Antibody variants against the protein component of ribonuclease P

The target was the ribonuclease P protein component from Moraxellaceae.

Target sequence: MITDSNTSHPHTSHTYPKAHRLLTAKQFKRVFDMVQFKAHTTHLLAFVVCNDQEQARLGLAITKKKVPTAVARNRLKRRIRENFRLYHNLPAVDMVVIVKQSPNHVADVQLTAEIQLLLQKISKRSCLNVR

Starting antibody Fv, numbered sequentially along each chain: VH: EVQLVESGGGLIQPGGSLRLSCVVSGFTRPFQRISWIRQAPGKGLEWVSVIFGSGRTYYADSVKGRFTISRDSSQNTLYLQMNSLRAEDTAVYYCARIFKGFAAWGQGTLVTVSS VL: DIQMTQSPSPLSASVGDRVTITCQASQDIDGDLNWYQQKPGKAPKLLIHDANTLQAGVPSRFSGSGSGTDFTFTISSLQPEDIATYYCQQDYVYPGTFGGGTKVEIK

Structure prediction before any mutation:
């Protein structure tokens, strides 16, 4: 089993609880209003703000305008969440990922590589306290 | 819709001080990043300073130690305190909100530093 | 500080011409580049943010491209109302520096 060797569900060892998610409009607005840096790929853009938590948190703002079908939106959301959950050594940031251009024609392997590049770019940036 | 209105510009002698104000409306506090940007007559745009909703500030090297950006969140007003003014500080001063670029700008206030 | 070098400046073109302005950053700024139009006596107006995203209400003849250090702004068919000075600006690090500007004139 590729994601779960000792349970039928990813609970205690690989679970990402709600504390790893941005859930409210206010949390999203904070990221957009207070953004410290951004990361770009061909189809994706992340807005990033350092947080005072112990872990990274992810929000997704994928609109019908950029990704018209629910199937395509759900595919993209699952891919981003999975790569976020499995990525090691993210700094303590809140990030909101949006779509710059529709990735509806991008093969799954290329979409995964793009998401990994996005996370790599975020991990390179420091949450240094600027004056 | 975000609205920004600058005031407080005028004529001042070198070495003098002046305080600019930027009244901001049409947004939910305190999550706004507001910058001061200036433009000398016939010249390009120069970023001056920013204040975050958290109160964190940054300054261009050309103004560090002389200018102070501050905020009165109860009145939704930003200030730029300009001390030890020099002739090269002569410019139109804009306040502008950055979110996916500087999409909202005030109309500017003119500061002239001349003997 | 990141220096932003714009070219050409100035630029003269005819109505209907394709106009191209370039902007070069002194270091990699990913896609954190914005383009502004400024007419005399007015505040700047944002046209393009994040290198290639058109601001709402901006005509589709305006476009942007590039990443890293080299960026391009294009007016596909110059109109008389496009007489202005155009600025690029990076928001990758503070201070968020501007290019020197490109004054576009109709001949």
């Amino acid at each position: 089993m590729i994601t779960d060797s000792n349970t039928s569900h990813p609970h205690t060892s690989h679970t990402y609880p709600k504390a790893h998610r941005l859930l409210t409009a206010k949390q999203f607005k904070r990221v957009f209003d207070m953004v410290q840096f951004k990361a770009h790929t061909t189809h994706l853009l992340a807005f990033v703000v350092c947080n005072d938590q112990e872990q990274a948190r992810l929000g997704l703002a994928i609109t019908k305008k950029k990704v018209p079908t629910a199937v395509a939106r759900n595919r993209l959301k699952r891919r981003i969440r999975e790569n976020f959950r499995l990525y090691h050594n993210l700094p303590a940031v809140d990030m909101v990922v949006i779509v710059k251009q529709s990735p509806n024609h991008v093969a799954d392997v290329q979409l995964t590589a793009e998401i990994q590049l996005l996370l790599q770019k975020i991990s390179k940036r420091s949450c240094l306290n600027v004056r | 819709e975000v609205q920004l209105v600058e005031s407080g510009g005028g004529l001042i002698q070198p070495g003098g001080s002046l305080r600019l104000s930027c009244v901001v409306s049409g947004f939910t506090r305190p999550f706004q990043r507001i910058s001061w940007i200036r433009q000398a007559p016939g010249k390009g745009l120069e970023w001056v300073s920013v204040i975050f909703g958290s109160g964190r500030t940054y300054y261009a090297d050309s103004v560090k130690g002389r200018f102070t950006i501050s905020r009165d969140s109860s009145q939704n007003t930003l200030y730029l305190q300009m001390n030890s003014l020099r002739a090269e500080d002569t410019a139109v001063y804009y306040c502008a909100r950055i979110f996916k670029g500087f999409a909202a700008w005030g109309q500017g206030t003119l500061v002239t530093v001349s003997s | 500080d990141i220096q932003m070098t714009q070219s050409p400046s100035p630029l003269s073109a005819s109505v209907g011409d394709r106009v191209t302005i370039t902007c070069q950053a002194s270091q990699d700024i990913d896609g954190d580049l914005n383009w502004y139009q400024q007419k005399p006596g007015k505040a700047p107006k944002l046209l393009i943010h994040d290198a290639n995203t058109l601001q709402a209400g901006v005509p589709s003849r305006f476009s942007g491209s590039g990443s890293g250090t080299d960026f391009t702004f294009t007016i596909s068919s110059l109109q008389p109302e496009d007489i202005a000075t155009y600025y690029c600006q990076q928001d990758y690090v503070y201070p968020g520096t501007f290019g020197g500007g490109t004054k576009v004139e109709i001949k």

All structures and outcomes described here are unverified predictions, computed rather than measured.

The first variant, VH Y58I with VL G31V/D50T, was far inferior to the starting design by the score. The model could not place it with confidence. VH Y58 had rested on the target's V130, the backbone of VL G31 had hydrogen-bonded to target H40, and VL D50 had formed a salt bridge with target K38. Threonine cannot supply that charge, a plausible cost, though any of the edits could have been responsible.

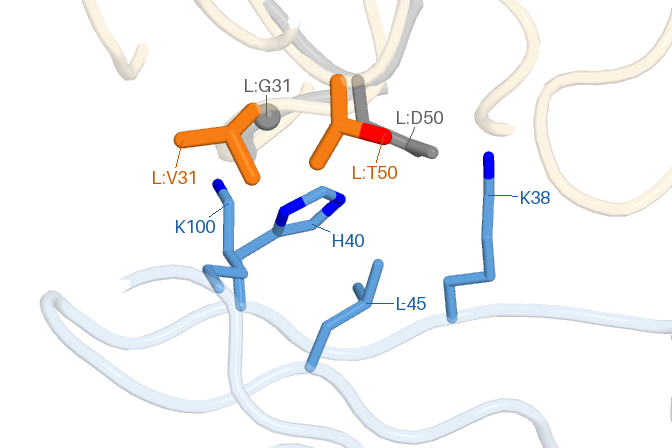
VL D50T/G31V overlaid on the earlier pose near target K38, H40 and L45, with old side chains gray, new ones orange and target residues blue. Here and below, any dashes link polar atoms that lie close in one sampled model; a bond that most other predictions lack is treated as absent in the text.

Predicted binding was also sharply reduced by VH F31R/R56Q with VL D30N. No reliable pose emerged. VH F31 had packed against target D33 and M34, and VH R56 against target V130. VL D30 had hydrogen-bonded to the backbone of target H40 and paired with target K121, a salt bridge that neutral asparagine could not reproduce.

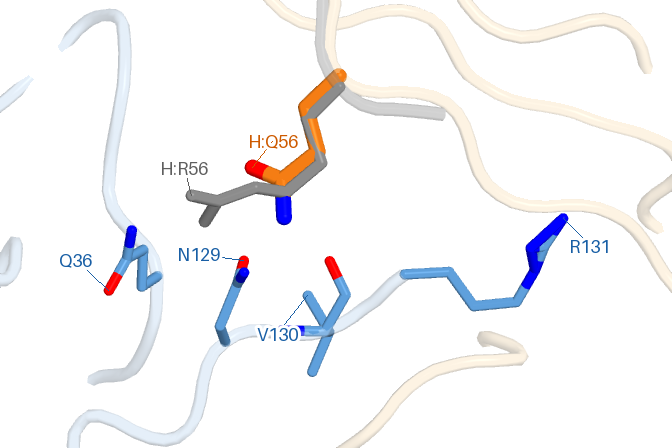
VH R56Q overlaid on the earlier pose, beside target Q36, N129, V130 and R131.

VL T53D left predicted binding essentially unchanged. The threonine had only grazed target K100, and the aspartate made no lasting contact despite its complementary charge. The starting design remained the incumbent.

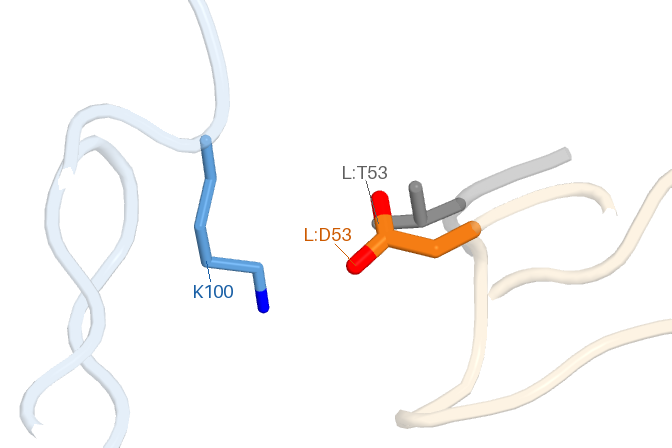
VL T53D beside target K100.

VH F31S/Y58D with VL G31M gave a much poorer predicted binder. Its position on the target was uncertain. The edits removed the aromatic rings that had lain against target D33, M34 and V130, and added bulk where the VL backbone had met target H40.

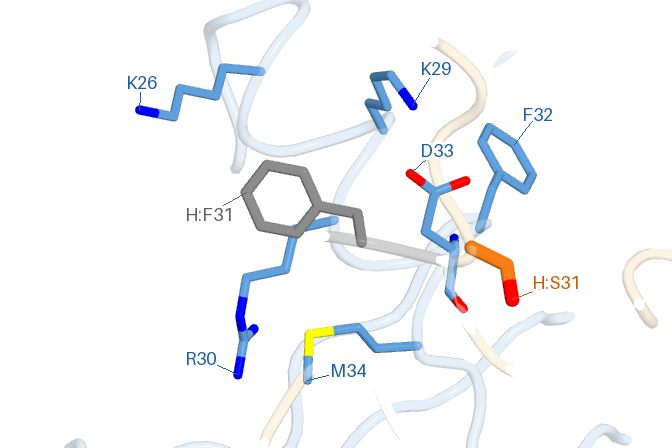
VH F31S overlaid on the earlier pose, near target K29, F32, D33 and M34.

VH R33K/F99N with VL Y92I was far inferior by the score. This variant also lacked a dependable pose. VH R33 had hydrogen-bonded to the backbone of target V35, VH F99 had packed against target F32, and VL Y92 against target R125. Shortening the hydrogen-bond donor and removing both rings put all these contacts at risk together.

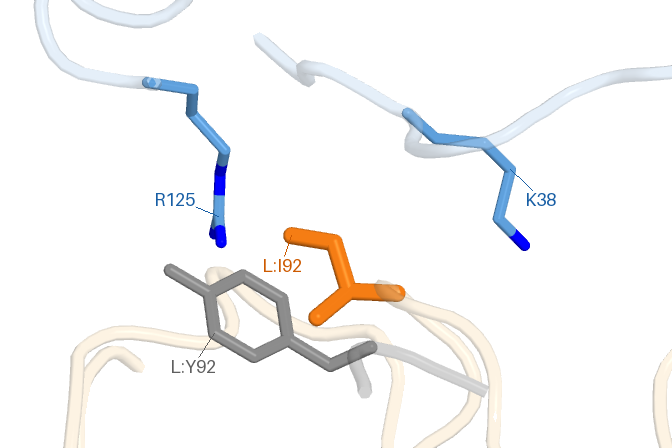
VL Y92I with target K38 and R125.

With VH F31S/S54D and VL G31M, predicted binding was reduced. VH S31 only brushed target K29, D33 and M34, where phenylalanine had packed against the latter two. VH D54 settled more closely on target M34, and VL M31 lay against target H40 in place of the backbone hydrogen bond. The earlier variant sharing VH F31S and VL G31M had fared much worse, suggesting that VH Y58D was harmful, that VH S54D compensated, or both.

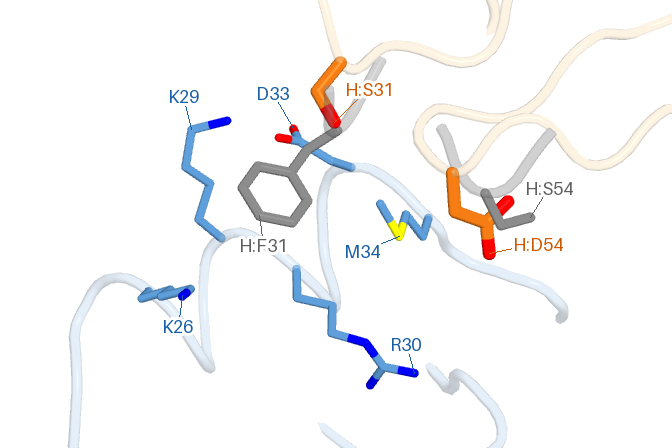
VH F31S/S54D near target K29, D33 and M34.

VH R33I alone produced a much poorer predicted binder. The model found no convincing placement for it. Arginine had both packed against target V35 and hydrogen-bonded to its backbone. Isoleucine offers a nonpolar surface but is shorter and has no side-chain donor, so the arginine's reach and polar tip probably mattered.

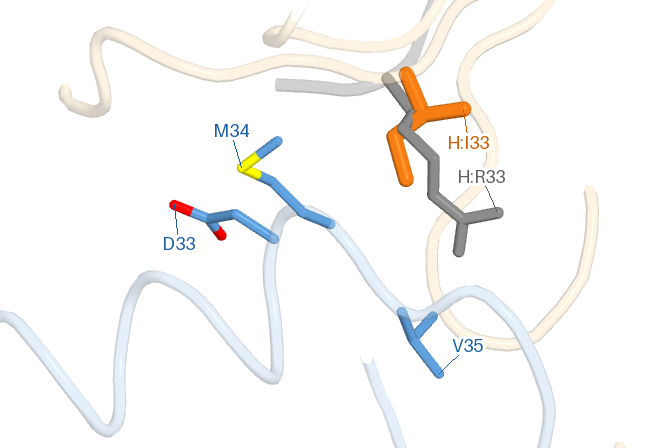
VH R33I beside target D33, M34 and V35.

Predicted binding fell steeply with VH F31R and VL D30W/D50E. The pose was again unresolved. Tryptophan removed the charge that had paired with target K121, while glutamate kept the charge facing target K38 but lengthened its tether. VH F31R had now appeared in two much poorer variants, though never alone.

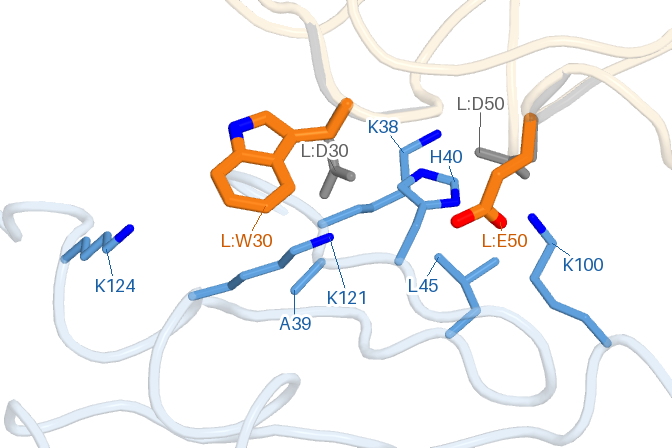
VL D30W/D50E overlaid on the earlier pose, near target K38, H40, L45 and K121.

VH F31T/F52M/S54D was superior by the score and became the incumbent. The contacts did not explain the gain. VH T31 only skimmed target D33, while VH M52 stayed as loosely associated with target M34 and V35 as its predecessor, and VH D54 with target M34. Evidently the ring at VH position 31 was dispensable in this combination.

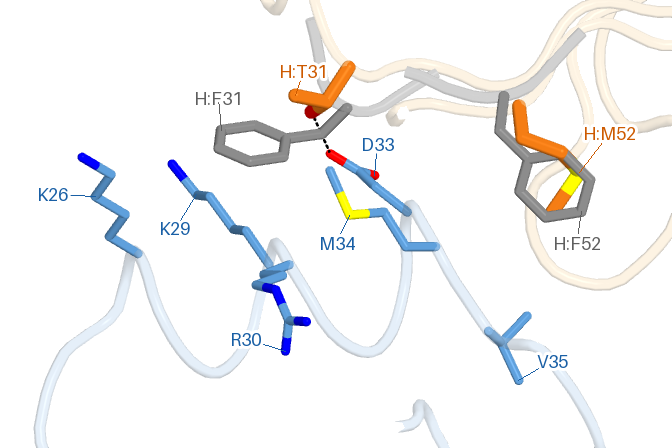
VH F31T/F52M near target D33, M34 and V35.

Against this new incumbent, VH D54Q with VL G31A/Y92D greatly reduced predicted binding. The complex could not be modelled confidently. VH D54 and VL G31 had made only glancing contacts, with target M34 and H40 respectively, whereas VL Y92 had packed against target R125. A ring can lie along an arginine side chain, and the opposite charge of aspartate may have been no substitute.

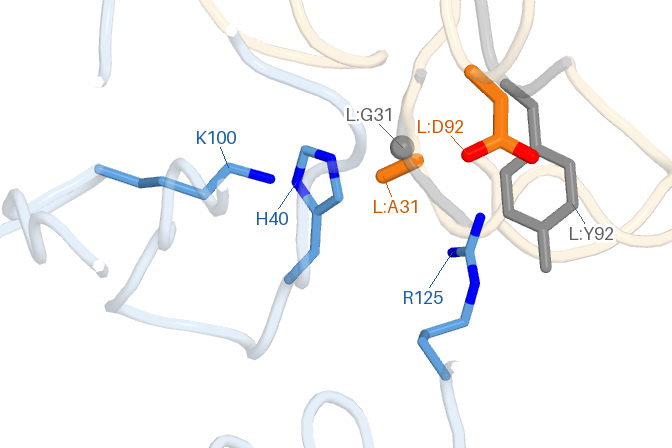
VL Y92D/G31A with target H40, K100 and R125.

VH R29Y/Q32N/A103D yielded a better predicted binder and was carried forward. VH R29 had packed on target K29 and formed a salt bridge with target D33, yet neither its replacement nor VH D103 held a steady contact. Instead, VH N32 gained a hydrogen bond to target D33 through its backbone. Nearby, VH P30 and T31 came to rest on target F32, and VH R33 hydrogen-bonded to that residue's backbone. A better seating of the first VH binding loop seems to have outweighed the lost salt bridge, though no single edit could be credited.

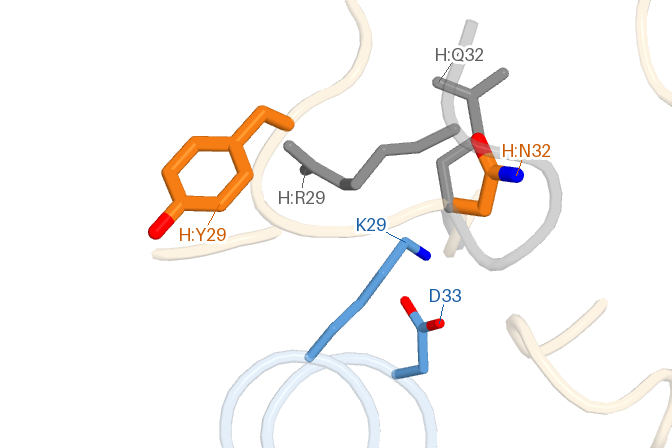
VH R29Y/Q32N near target K29 and D33, with the old binder overlaid on the new pose.

VL Y94H improved predicted binding further and joined the incumbent. Neither tyrosine nor histidine touched the target consistently, so the contacts offered no explanation.

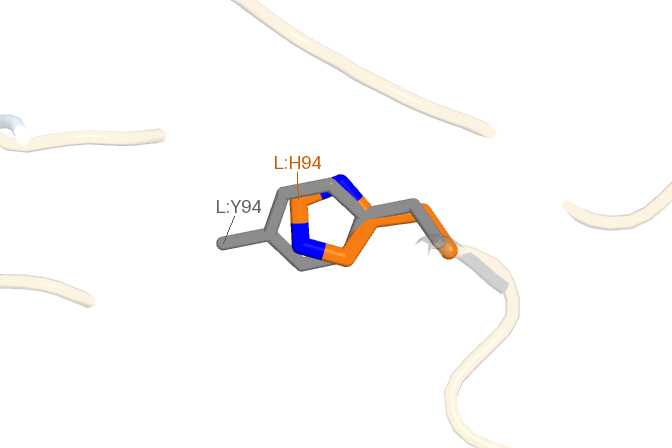
VL Y94H, with no target residue close enough to be drawn.

VH Y58F/K100L with VL G31E was superior by the score and became the next incumbent. VH K100 had packed against target F47, and leucine reached target I98 as well, as suits a nonpolar side chain on a nonpolar patch. VL E31 turned a faint contact with target H40 into packing and added a salt bridge to target K100. VL D50 gained a hydrogen bond to target H40, and VL D30 shifted its own from that residue's backbone to its side chain. VH position 58 had no steady contact before or after. The leucine and glutamate were both plausible contributors, but neither was tested alone.

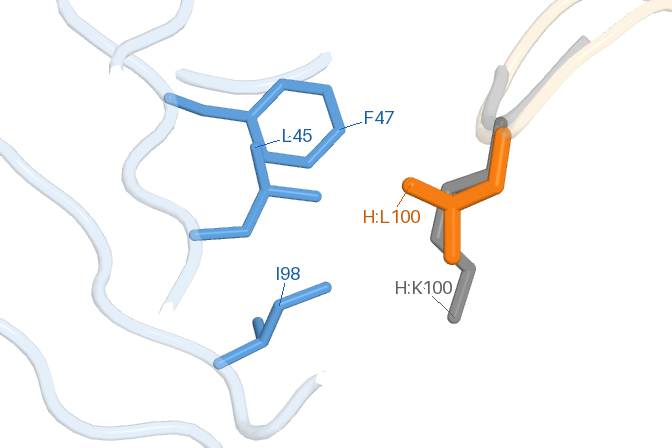
VH K100L with target L45, F47 and I98.

VH T31H with VL D30L/D32T made a far poorer predicted binder. No trustworthy pose was obtained. By now VH T31 was packing on target F32 and hydrogen-bonding to its backbone and to target D33, a fit that a larger ring might disturb. Both VL aspartates had hydrogen-bonded to target H40, and VL D32 had also paired with target K38, so this polar network lost two charges at once.

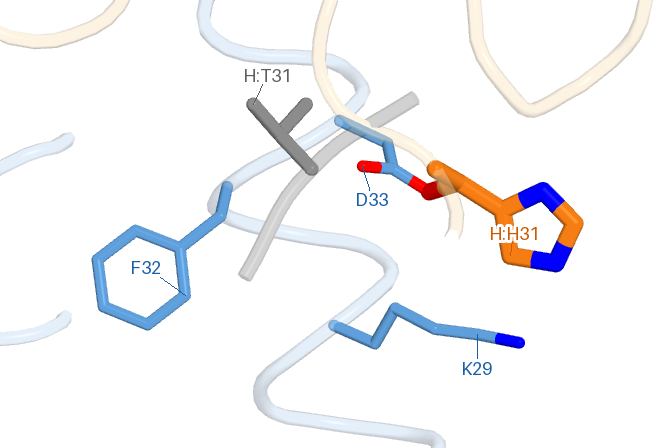
VH T31H beside target K29, F32 and D33.

The score was about level after VH P30I with VL T53S/Y92K, and the incumbent stayed. VH I30 packed on target F32 as proline had, and VL S53 gained a hydrogen bond to the backbone of target K100. VL K92 lost the contact with target R125. Also lost were the bonds from VH T31 to the target F32 backbone and from VL D30 to target H40, along with the packing of VH L100 on target I98. Gains and losses may have offset each other, but the tyrosine at VL position 92 was not indispensable here.

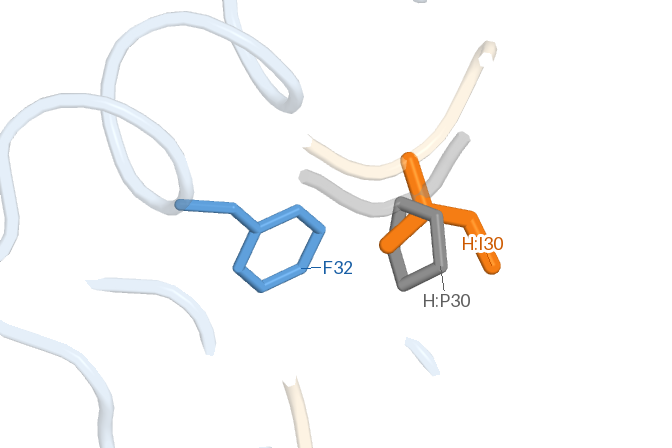
VH P30I beside target F32.

VH L100Y with VL D32F/A56Q reduced predicted binding severely. The model could not settle on a pose. Phenylalanine could keep neither the salt bridge from VL D32 to target K38 nor its hydrogen bond to target H40, and tyrosine may have crowded the space leucine filled beside target F47 and I98. VL A56 had scarcely reached target K65.

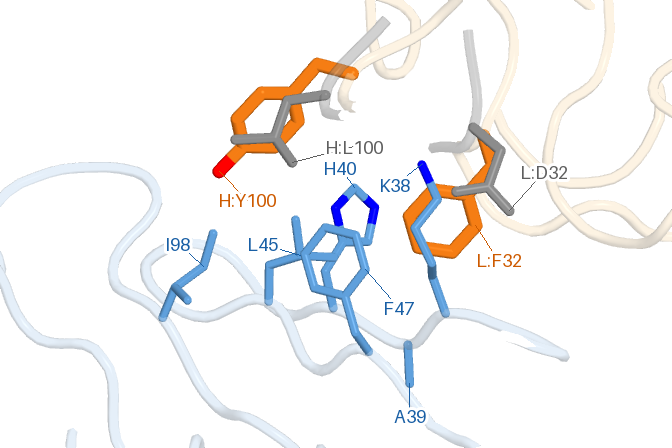
VL D32F and VH L100Y near target K38, H40, F47 and I98.

The best design overall therefore carried VH R29Y/F31T/Q32N/F52M/S54D/Y58F/K100L/A103D and VL G31E/Y94H. It was a far better predicted binder than the starting design, with a confidently modelled interface.

Final sequence: VH: EVQLVESGGGLIQPGGSLRLSCVVSGFTYPTNRISWIRQAPGKGLEWVSVIMGDGRTFYADSVKGRFTISRDSSQNTLYLQMNSLRAEDTAVYYCARIFLGFDAWGQGTLVTVSS VL: DIQMTQSPSPLSASVGDRVTITCQASQDIDEDLNWYQQKPGKAPKLLIHDANTLQAGVPSRFSGSGSGTDFTFTISSLQPEDIATYYCQQDYVHPGTFGGGTKVEIK

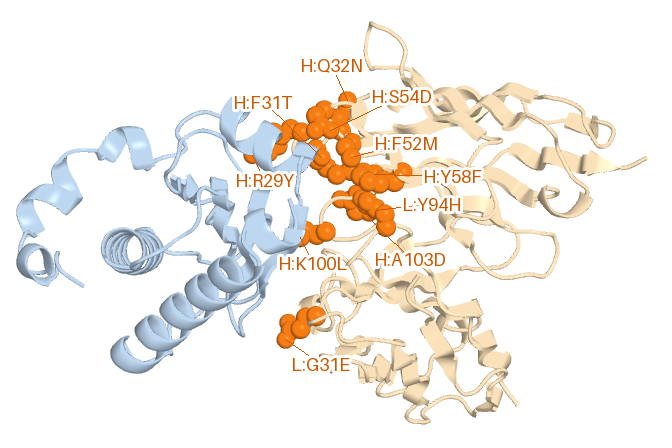
The whole final complex, with the target pale blue, the binder pale orange and side chains that differ from the start shown as orange spheres.

On this target, the predictions favor acidic side chains facing K38, H40 and K100. VL D32, D50 and D91 paired with target K38, VL D30, D32 and D50 hydrogen-bonded to target H40, and VL E31 paired with target K100. Beside this polar cluster they favor nonpolar packing, with VH F99 on target F32 and F47, and VH L100 on target F47 and I98. Along the target's stretch from F32 to V35, they favor a close fit rich in backbone hydrogen bonds, supplied by compact polar residues at VH 31 and 32 and arginine at VH 33, with VH G53 and R56 alongside. VL Y92 on target R125 appeared more negotiable.

The predictions argue most directly against trading VH R33 for a shorter nonpolar residue such as isoleucine. They also discourage replacing VL D30, D32 or D50, or placing arginine or histidine at VH 31, although those edits were only tested in combination. Added negative charge appears useful only where it actually reaches a basic partner.